The target is a beta-hydroxyacyl-ACP dehydratase from Fictibacillus, and the binder is a minibinder of 80 residues.

Target sequence: MKLGEHFPKPWCLIDEFFGMNTSNRIESSKLISNSDFFLLGHFKNYSVYPGILMIEGMKQTLILADRQQLIQLKSYSLRDIQSRFLKPLIPGSTIRYSLVREERDGQLFFKGTGEVDGSIVVRVKLIYQKE

Starting binder sequence: QIRIIIEIRRISDDEIELRIRFDSLGPDDIVVLLFDRDRRLKLIFVSSSGKSAIAVVPIKSDKLGLNQKVRIEITITPDN

The two are predicted to dock like this:
Amino acid sequence: MKLGEHFPKPWCLIDEFFGMNTSNRIESSKLISNSDFFLLGHFKNYSVYPGILMIEGMKQTLILADRQQLIQLKSYSLRDIQSRFLKPLIPGSTIRYSLVREERDGQLFFKGTGEVDGSIVVRVKLIYQKE
Amino acid sequence: QIRIIIEIRRISDDEIELRIRFDSLGPDDIVVLLFDRDRRLKLIFVSSSGKSAIAVVPIKSDKLGLNQKVRIEITITPDN
Repeated sequence: MKLGEHFPKPWCLIDEFFGMNTSNRIESSKLISNSDFFLLGHFKNYSVYPGILMIEGMKQTLILADRQQLIQLKSYSLRDIQSRFLKPLIPGSTIRYSLVREERDGQLFFKGTGEVDGSIVVRVKLIYQKE
Repeated sequence: QIRIIIEIRRISDDEIELRIRFDSLGPDDIVVLLFDRDRRLKLIFVSSSGKSAIAVVPIKSDKLGLNQKVRIEITITPDN
């Protein structure tokens, strides 16, 4: 799937979408490049990929899964994002996003991770409420 | 109009906890938070209809001390 045509530029924040695997994990990846920093402005003191963009990459992963009917989000609103950024992410790394759908007491949420070289750099919970 | 509540806590030198809450955000809506080179928090919203908003929030850097929690409430109105 060509991803650049599905999101407004410069906001395509994933490079590949792998769909849902047999363990019900929705997976994608992004190569972190220096051009990502130029499009988003400069950060003083270091070249580190902003953590919020990892969250947007995970949201875009779910958007693609919804468009491919692997999940249903159209009757839901994203209400709460809980995240923990564990390690900085620098250019040249590929981050792999993995999200699993959970439902509890009528509430839909997704638990996501971002991994680089086998290490988790970010954990996220995306919490949706039915409209 | 979109009301956004942001909570940031620095747990260690490398570890940050971030919570973001919305009144409503559609699945195609994008919210990006950046620190620019002047240490201001910049919020960029882009709706599925292509409307956008930019808000700059002056965050004092000393509010991000270890284990301190910073809470920010923003209301934005996207436009072209």

Everything that follows, the structures as well as the verdicts on binding, was computed by a model from its own view of the interface, and none of it was measured.

The first step changed three binder residues of the starting design, which served as the first parent sequence, the best design so far. I11D + E17K + L34K vs. the parent sequence: predicted to be weaker. In the parent, the binder's I11 lay against the target's R84, E17 sat close to S83 and R84, and L34 was buried among the target's L40, F43 and P50. The model could not place the triple variant reliably, so its new contacts are unknown. A plausible inference is that a lysine at 34 put a charge where the target offers mostly greasy surface, but the three substitutions were not separated and none can be blamed alone. The parent sequence stayed as it was.

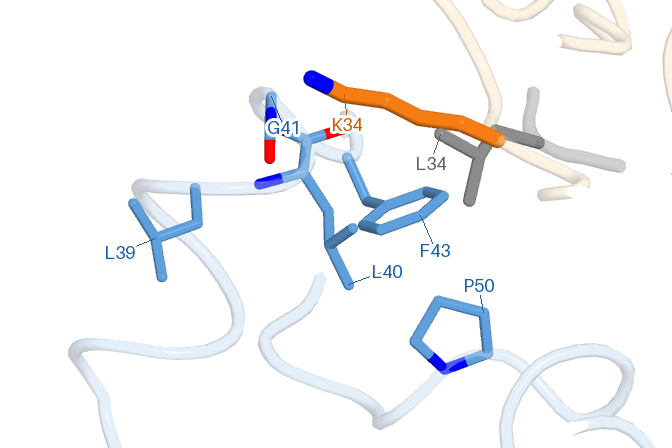
Close-up of L34K laid onto the earlier design's pose, with the old side chain in gray, the new one in orange and the target's L40, F43 and P50 among the residues in blue. These views use one predicted model apiece and draw its polar contacts as dashes; only those that persist from model to model count as bonds in the text.

The second step combined E15L + S24V. Per the model, binding after this pair, relative to the parent sequence, moved downward. The binder's E15, in a loop, had formed a salt bridge with the target's R84 while lying along R84 and L86. Leucine kept the lying-along but not the salt bridge, and the neighboring I11 also lost its contact with R84. At 24, serine had made light contact with the target's S77, L78, R79 and E131, and valine kept only the touch on R79. The likely reason is the lost charge pairing with R84, though S24V may have contributed. The pair was not carried forward.

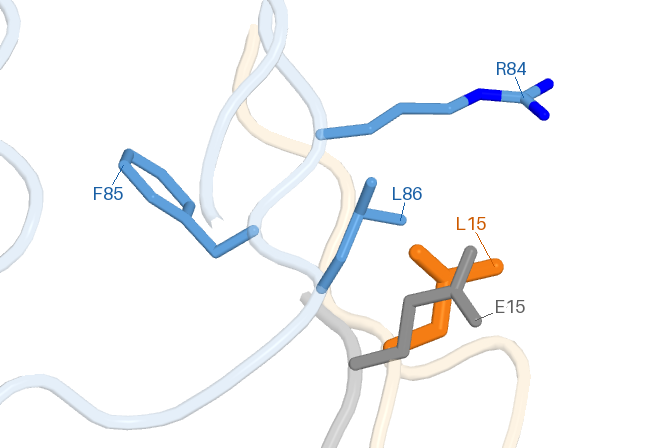
Close-up of E15L beside the target's R84, F85 and L86.

The third step was S24K + R37E. Basically, this pair pushed predicted binding upward. The new K24 settled against the target's E131, which S24 had only grazed. The binder's R37 had hovered near the target's H42 and K44, and E37 made no lasting contact there. Elsewhere, the binder's F35 now met F43 and its I44 met F7. Opposite charges at K24 and E131 offer a reasonable explanation, as does moving a positive charge away from K44, but the two substitutions were not tested apart. Both were kept, and the double variant became the parent sequence.

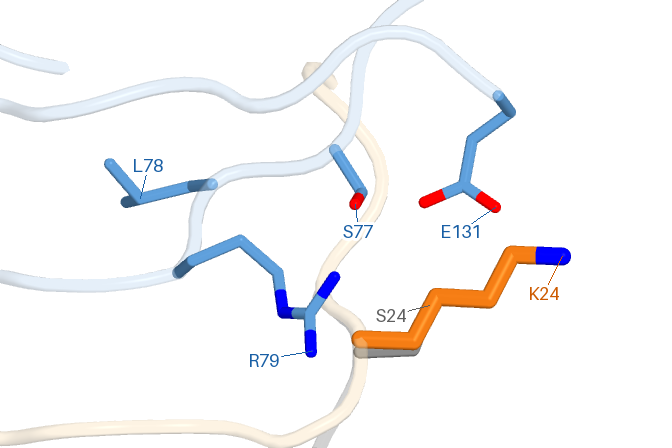
Close-up of S24K near the target's S77, L78, R79 and E131.

In the fourth step, R19F vs. the parent sequence: equivalent, as predicted. The binder's R19, on a strand, had paired its charge with the target's D80 and covered Q82. Phenylalanine gave up the salt bridge but still lay over both residues. The whole pose shifted: the binder's R21 took up a salt bridge with D80, I20 came to rest on I81 and V31 gained a backbone hydrogen bond to K59, while D23, P27 and D29 lost contacts with R79, L73 and K59 respectively. R21 taking over the pairing with D80 may be why the exchange came out even. R19 remained in the parent.

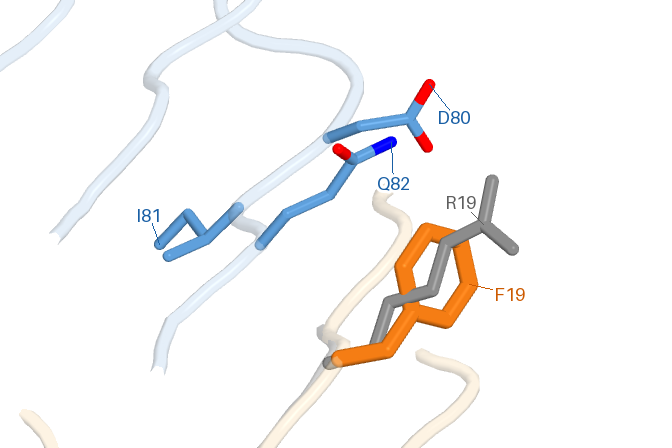
Close-up of R19F against the target's D80, I81 and Q82.

The fifth step joined F22Y + L33I. Per the model, binding after these substitutions, relative to the parent sequence, moved downward. Tyrosine at 22 covered the same target residues as phenylalanine had, L78, R79 and I81, and kept the backbone pairing with R79, but a second backbone hydrogen bond to R79 disappeared. At 33, isoleucine touched the target's I52 just as leucine had. Farther away, the binder's F35 and I44 lost their contacts with F43 and F7. Tyrosine's added polar hydroxyl may have suited this largely apolar spot less well, but the contacts explain the result only in part, and the pair was never split. The parent sequence was unchanged.

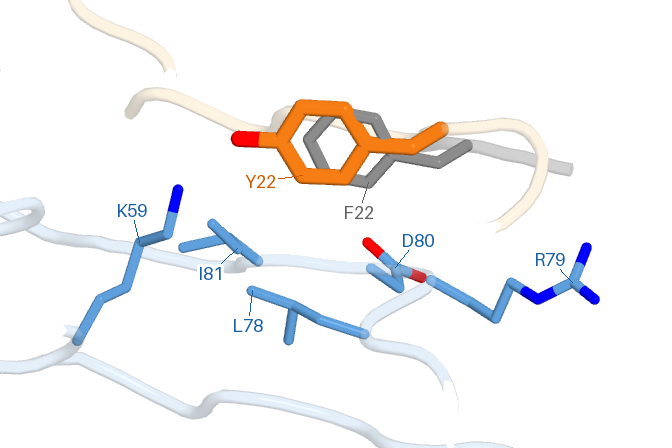
Close-up of F22Y with the target's L78, R79 and I81 among the residues drawn.

The sixth step tested E15L by itself. Basically, this substitution pushed predicted binding downward, and by a large margin. As before, L15 still lay along the target's R84 and L86 but had no charge to offer R84. The binder's E17 formed a salt bridge with R84 instead, and R19 moved against D80, yet I11, P27 and I44 lost their contacts with R84, L73 and F7. The inference is that an acid at 15 matters for its charge, and that E17 could not fully stand in for it. With S24V absent, the loss here belongs to E15L alone. E15 was retained.

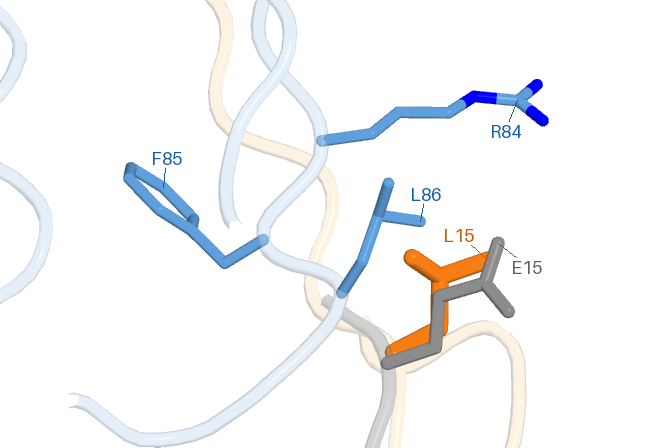
Close-up of E15L, tested alone, with the target's R84, F85 and L86.

In the seventh step, L25E vs. the parent sequence: weaker, according to the prediction. The binder's L25, in a loop, had paired backbone to backbone with the target's L78 and rested its side chain there. Glutamate lost both interactions and only skimmed S77 and R79. The pose shifted, costing P27, V32 and I44 their contacts with L73, W11 and F7, while I20 gained I81 and V46 gained W11. A charged side chain is probably a poor partner for the apolar L78. The parent kept its leucine.

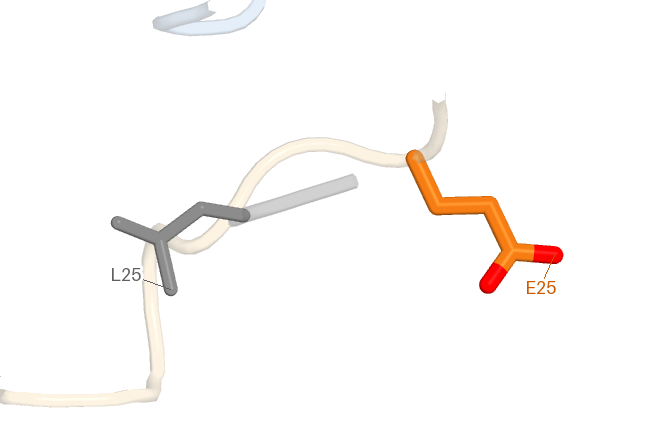
Close-up of L25E, with the old binder laid onto the new pose and no target residue near enough to be drawn.

The eighth step made a small change, D28E. Per the model, binding after D28E, relative to the parent sequence, moved upward. In the parent, the binder's D28 had only light contact with the target's I63 and R67. Glutamate lay against I63 and formed a salt bridge with R67, although it also came near the like-charged D66. The binder's I20 gained contact with I81 as well. The acid was the same but the side chain longer, and that extra reach probably accounts for the fuller contact. D28E was carried forward into a new parent sequence.

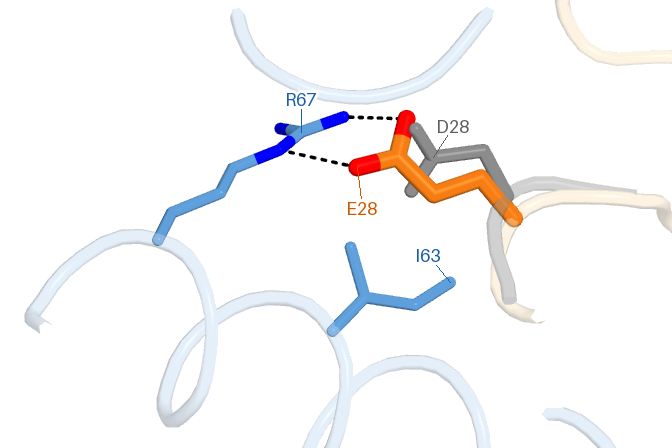
Close-up of D28E near the target's I63 and R67.

The ninth step was F35L. Basically, this substitution pushed predicted binding nowhere. The binder's F35 had no lasting contact with the target in this parent, and L35 managed only a light touch on F43 and Y46. With so little at stake at the position, an even result is unsurprising. The parent sequence kept F35.

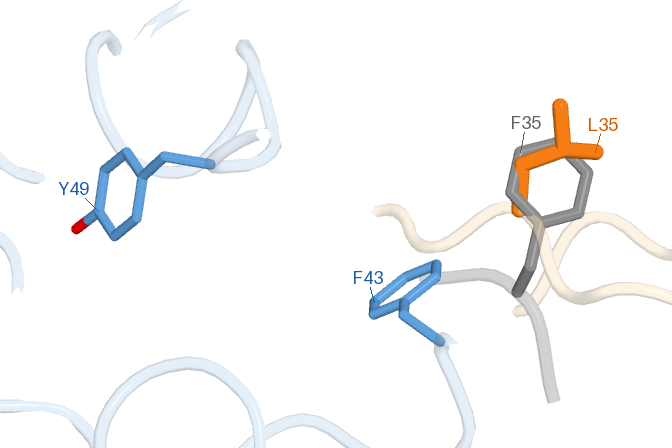
Close-up of F35L with the target's F43 and Y49.

In the tenth step, F22L + L25E + V31S vs. the parent sequence: far weaker, by prediction. Leucine at 22 still covered the target's L78 and R79 and kept its backbone pairing with R79, but no longer reached I81. E25 again lost both the backbone pairing and the side-chain contact with L78. S31 stayed lightly near E56 and K59, as V31 had. The pose shifted; the binder's D23, P27 and E28 lost contacts with R79, L73 and I63, while K24, I30 and V32 gained some with R79, K59 and I52. L25E had already looked harmful alone, probably because of its charge, but the added damage cannot be divided between the other two. None of the three was kept.

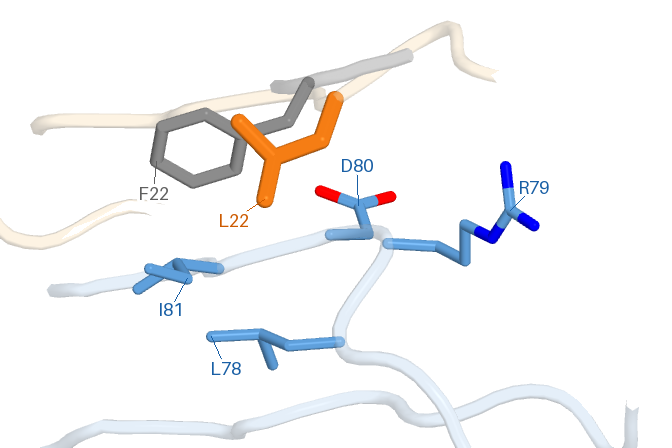
Close-up of F22L with the target's L78, R79, D80 and I81.

The eleventh step was L34F. Per the model, binding after L34F, relative to the parent sequence, moved neither up nor down. The binder's L34 had rested on the target's L40. Phenylalanine made looser contact with L40, H42 and I52, while V31 gained a backbone hydrogen bond to E56. Both side chains are large and apolar, which may be why the model saw little difference. L34 stayed in the parent.

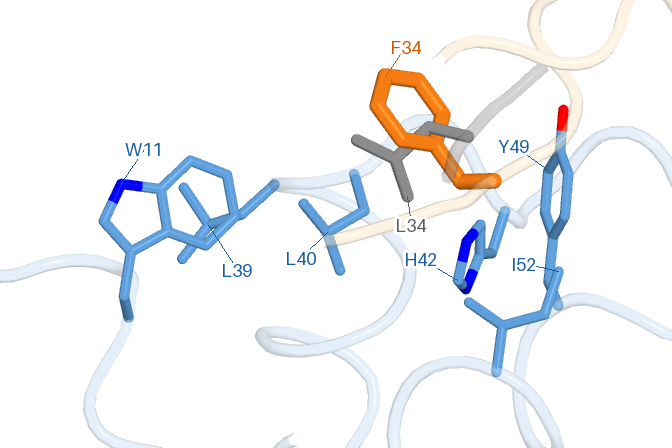
Close-up of L34F with the target's L40, H42 and I52 among the residues drawn.

The twelfth step combined R19Q + L25D + L33F. Basically, this trio pushed predicted binding downward, and a long way. In the parent, the binder's R19 held a salt bridge with the target's D80 and covered Q82, L25 met L78 through both backbone and side chain, and L33 lay on I52. No trustworthy pose emerged for the variant, so what replaced these contacts is unknown. Glutamine carries no charge to pair with D80, and aspartate, like the glutamate tried earlier, sets a charge beside L78; either could have hurt, but the step cannot say which did. The parent sequence was unaltered.

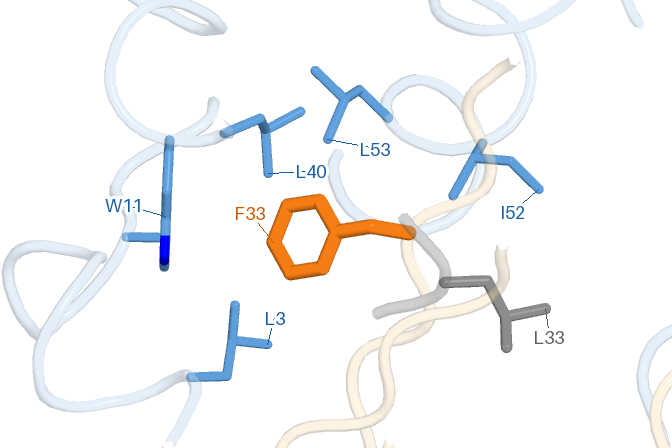
Close-up of L33F with the target's W11, I52 and L53 among the residues drawn.

In the thirteenth step, I16T + V32L + E37G vs. the parent sequence: stronger, as the model predicted. Threonine at 16 kept the backbone pairing with the target's F85 that isoleucine had made. Leucine at 32 stayed on W11 and reached I52 as well. Position 37 had no lasting contact before or after. The binder's V31 also gained a backbone hydrogen bond to E56. The larger apolar side chain at 32 is the most visible gain, but the three were not separated, so the credit is shared. All three entered the new parent sequence.

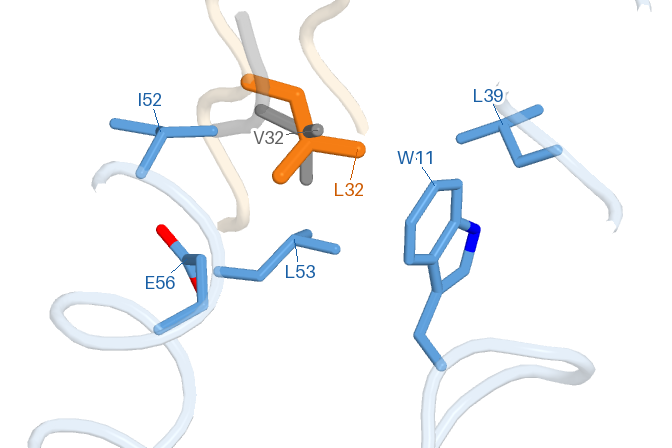
Close-up of V32L with the target's W11, I52 and L53 among the residues drawn.

The fourteenth step was I20E. Per the model, binding after I20E, relative to the parent sequence, moved sharply downward. The binder's I20, in the middle of a strand, had paired its backbone with the target's I81 and rested its side chain there. E20 kept no lasting contact. The pose shifted, and the salt bridges from the binder's E17 to R84 and from R19 to D80 were lost, along with a backbone hydrogen bond from L18 to S83. A charge facing the apolar I81 is the likely cause. I20 was retained.

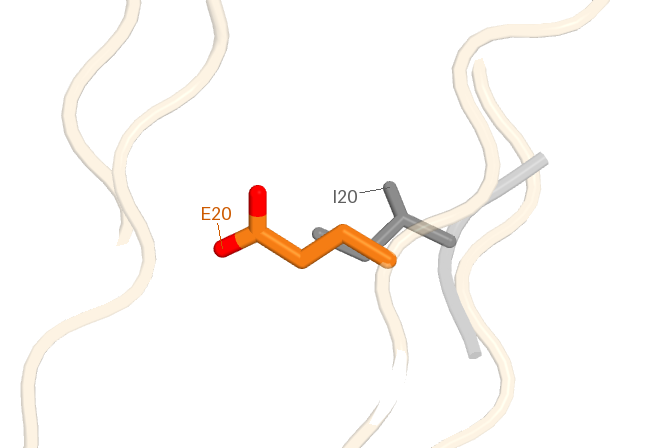
Close-up of I20E, with the old binder laid onto the new pose and no target residue near enough to be drawn.

The fifteenth step returned to L34F in the updated parent. Basically, this substitution again pushed predicted binding nowhere. The binder's L34 now lay against the target's L40 and F43, and phenylalanine rested on L53 instead, while V31 lost its backbone hydrogen bond to E56. One apolar contact seems to have been traded for another. The parent kept leucine.

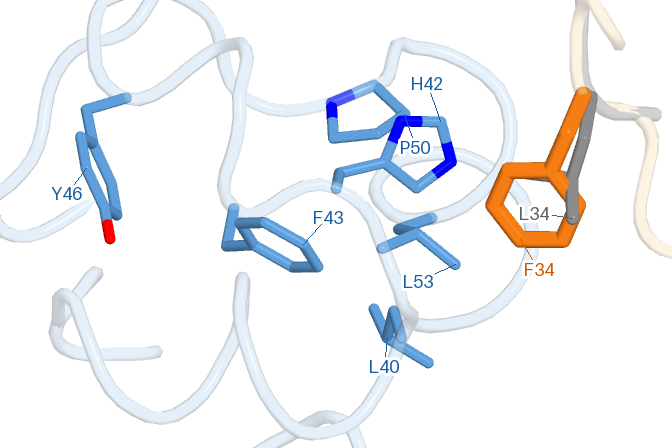
Close-up of L34F in the updated parent, with the target's L40, F43 and L53 among the residues drawn.

In the sixteenth step, L25A vs. the parent sequence: stronger, by prediction. Alanine gave up the side-chain contact with the target's L78 but preserved the backbone pairing, which L25E had lost. Elsewhere, the binder's L34 gained Y46 and P50 and F35 gained K44, while I20 and I30 lost their contacts with I81 and W11. A small, uncharged side chain may simply let the backbone pairing stand while the rest of the interface settles. L25A was carried forward into the parent sequence.

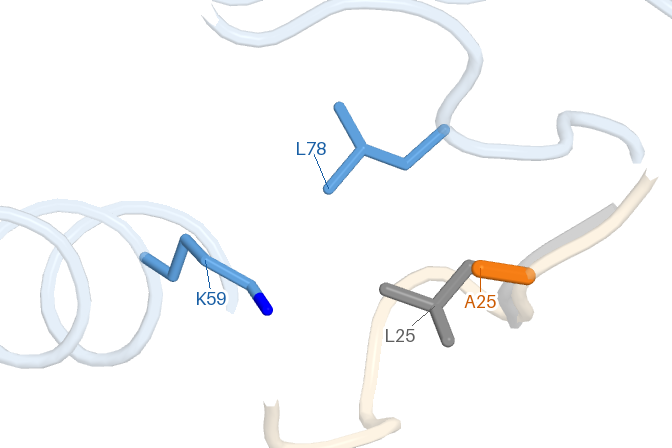
Close-up of L25A near the target's K59 and L78.

The seventeenth step was P27V. Per the model, binding after P27V, relative to the parent sequence, moved far downward. The binder's P27, in a loop, had lain against the target's L73; valine only grazed L78. The pose shifted, and the binder lost D14's contact with P88, a backbone hydrogen bond from F22 to R79 and the pairing of A25 with L78. Its R9 also came near the like-charged R84. Proline is unusually rigid, and losing that restraint may have loosened the loop. P27 stayed.

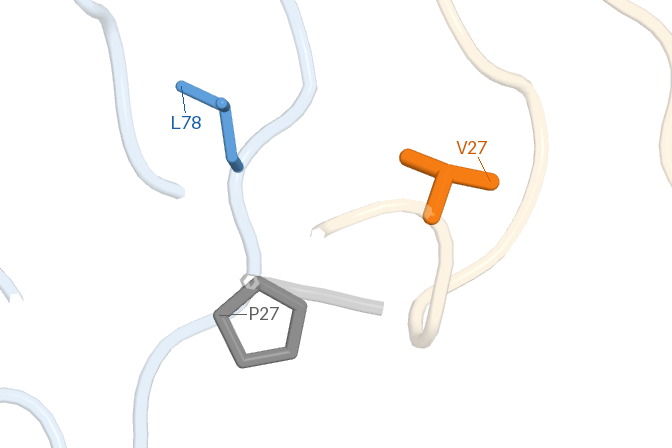
Close-up of P27V, with the old binder laid onto the new pose, near the target's L78.

The eighteenth step joined E17D + L33V + F35L. Basically, this trio pushed predicted binding strongly downward. Aspartate at 17 kept the salt bridge with the target's R84 but no longer lay along it. V33 touched I52 as lightly as L33 had. L35 kept a backbone hydrogen bond to Y46 but lost F35's contact with K44. The binder's E15 also lost its salt bridge with R84, D14 its contact with P88 and L34 its contact with L40. The shorter acid at 17 may have weakened the grip on R84, but the substitutions were not tested apart. The parent sequence held.

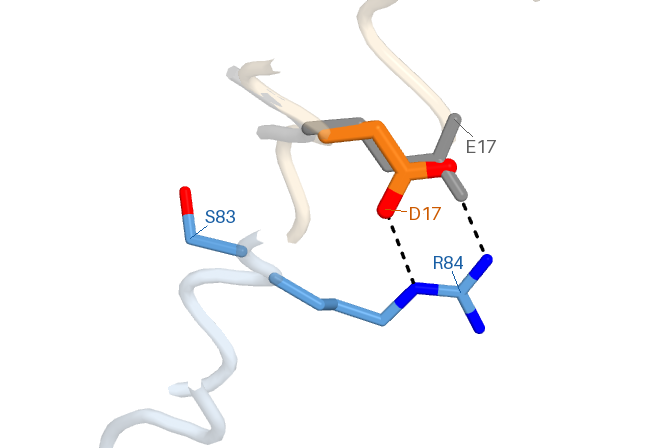
Close-up of E17D with the target's S83 and R84.

In the nineteenth step, L18I vs. the parent sequence: far weaker, as predicted. Isoleucine kept both backbone hydrogen bonds to the target's S83 and the contact with F85, and even added I52. Elsewhere, F22 lost a backbone hydrogen bond to R79 and L34 lost L40 and Y46, while I20, I30 and L32 gained contacts with I81, W11 and E56. The contacts do not account for so large a drop; the two side chains differ only in shape. L18 was retained.

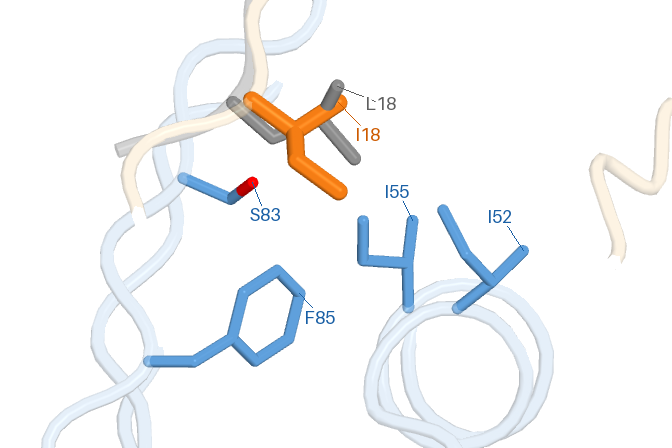
Close-up of L18I with the target's I52, I55, S83 and F85.

The best design overall was therefore the parent that emerged from the L25A step. It differed from the starting design by I16T, S24K, L25A, D28E, V32L and R37G, and its predicted binding was far stronger.

Final binder sequence: QIRIIIEIRRISDDETELRIRFDKAGPEDIVLLLFDGDRRLKLIFVSSSGKSAIAVVPIKSDKLGLNQKVRIEITITPDN

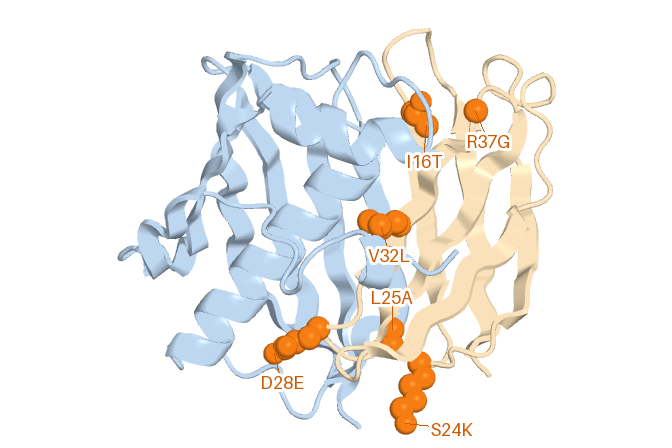
The whole final complex, with the target in pale blue, the binder in pale orange and the side chains that differ from the start shown as orange spheres.

Taken together, the predictions favor a binder that lays a strand along the target's edge from L78 to F85 and matches the character of each neighbor. Facing R84, position 15 wants an acid, since leucine failed there alone. E17 also pairs with R84, though its replacements were tried only in company. I20 should stay apolar against I81, and L18 should stay leucine, for reasons the contacts leave open. R19 pairs with D80, yet phenylalanine served equally well, so that charge is not strictly required. F22 covers L78, R79 and I81 and is best kept, with the caution that its substitutes always came with others.

In the loop that follows, position 25 favors a small, uncharged residue that preserves the backbone pairing with L78, and acids should be avoided. P27 is worth keeping. Position 28 favors glutamate over aspartate, for its reach to R67 and I63. Lysine at 24 suits E131, but its benefit was never separated from that of R37E.

On the next strand, position 34 wants a large apolar side chain among L40, F43, Y46 and P50. Leucine and phenylalanine were interchangeable there, while lysine appeared only in a losing combination. Leucine at 32, against W11, arrived in a favorable trio and is a reasonable choice rather than a proven one. Position 33 remains unresolved, because every change there was made alongside others. Above all, the predictions warn against placing charge on the apolar surfaces of L78 and I81, and against giving up the acid that meets R84.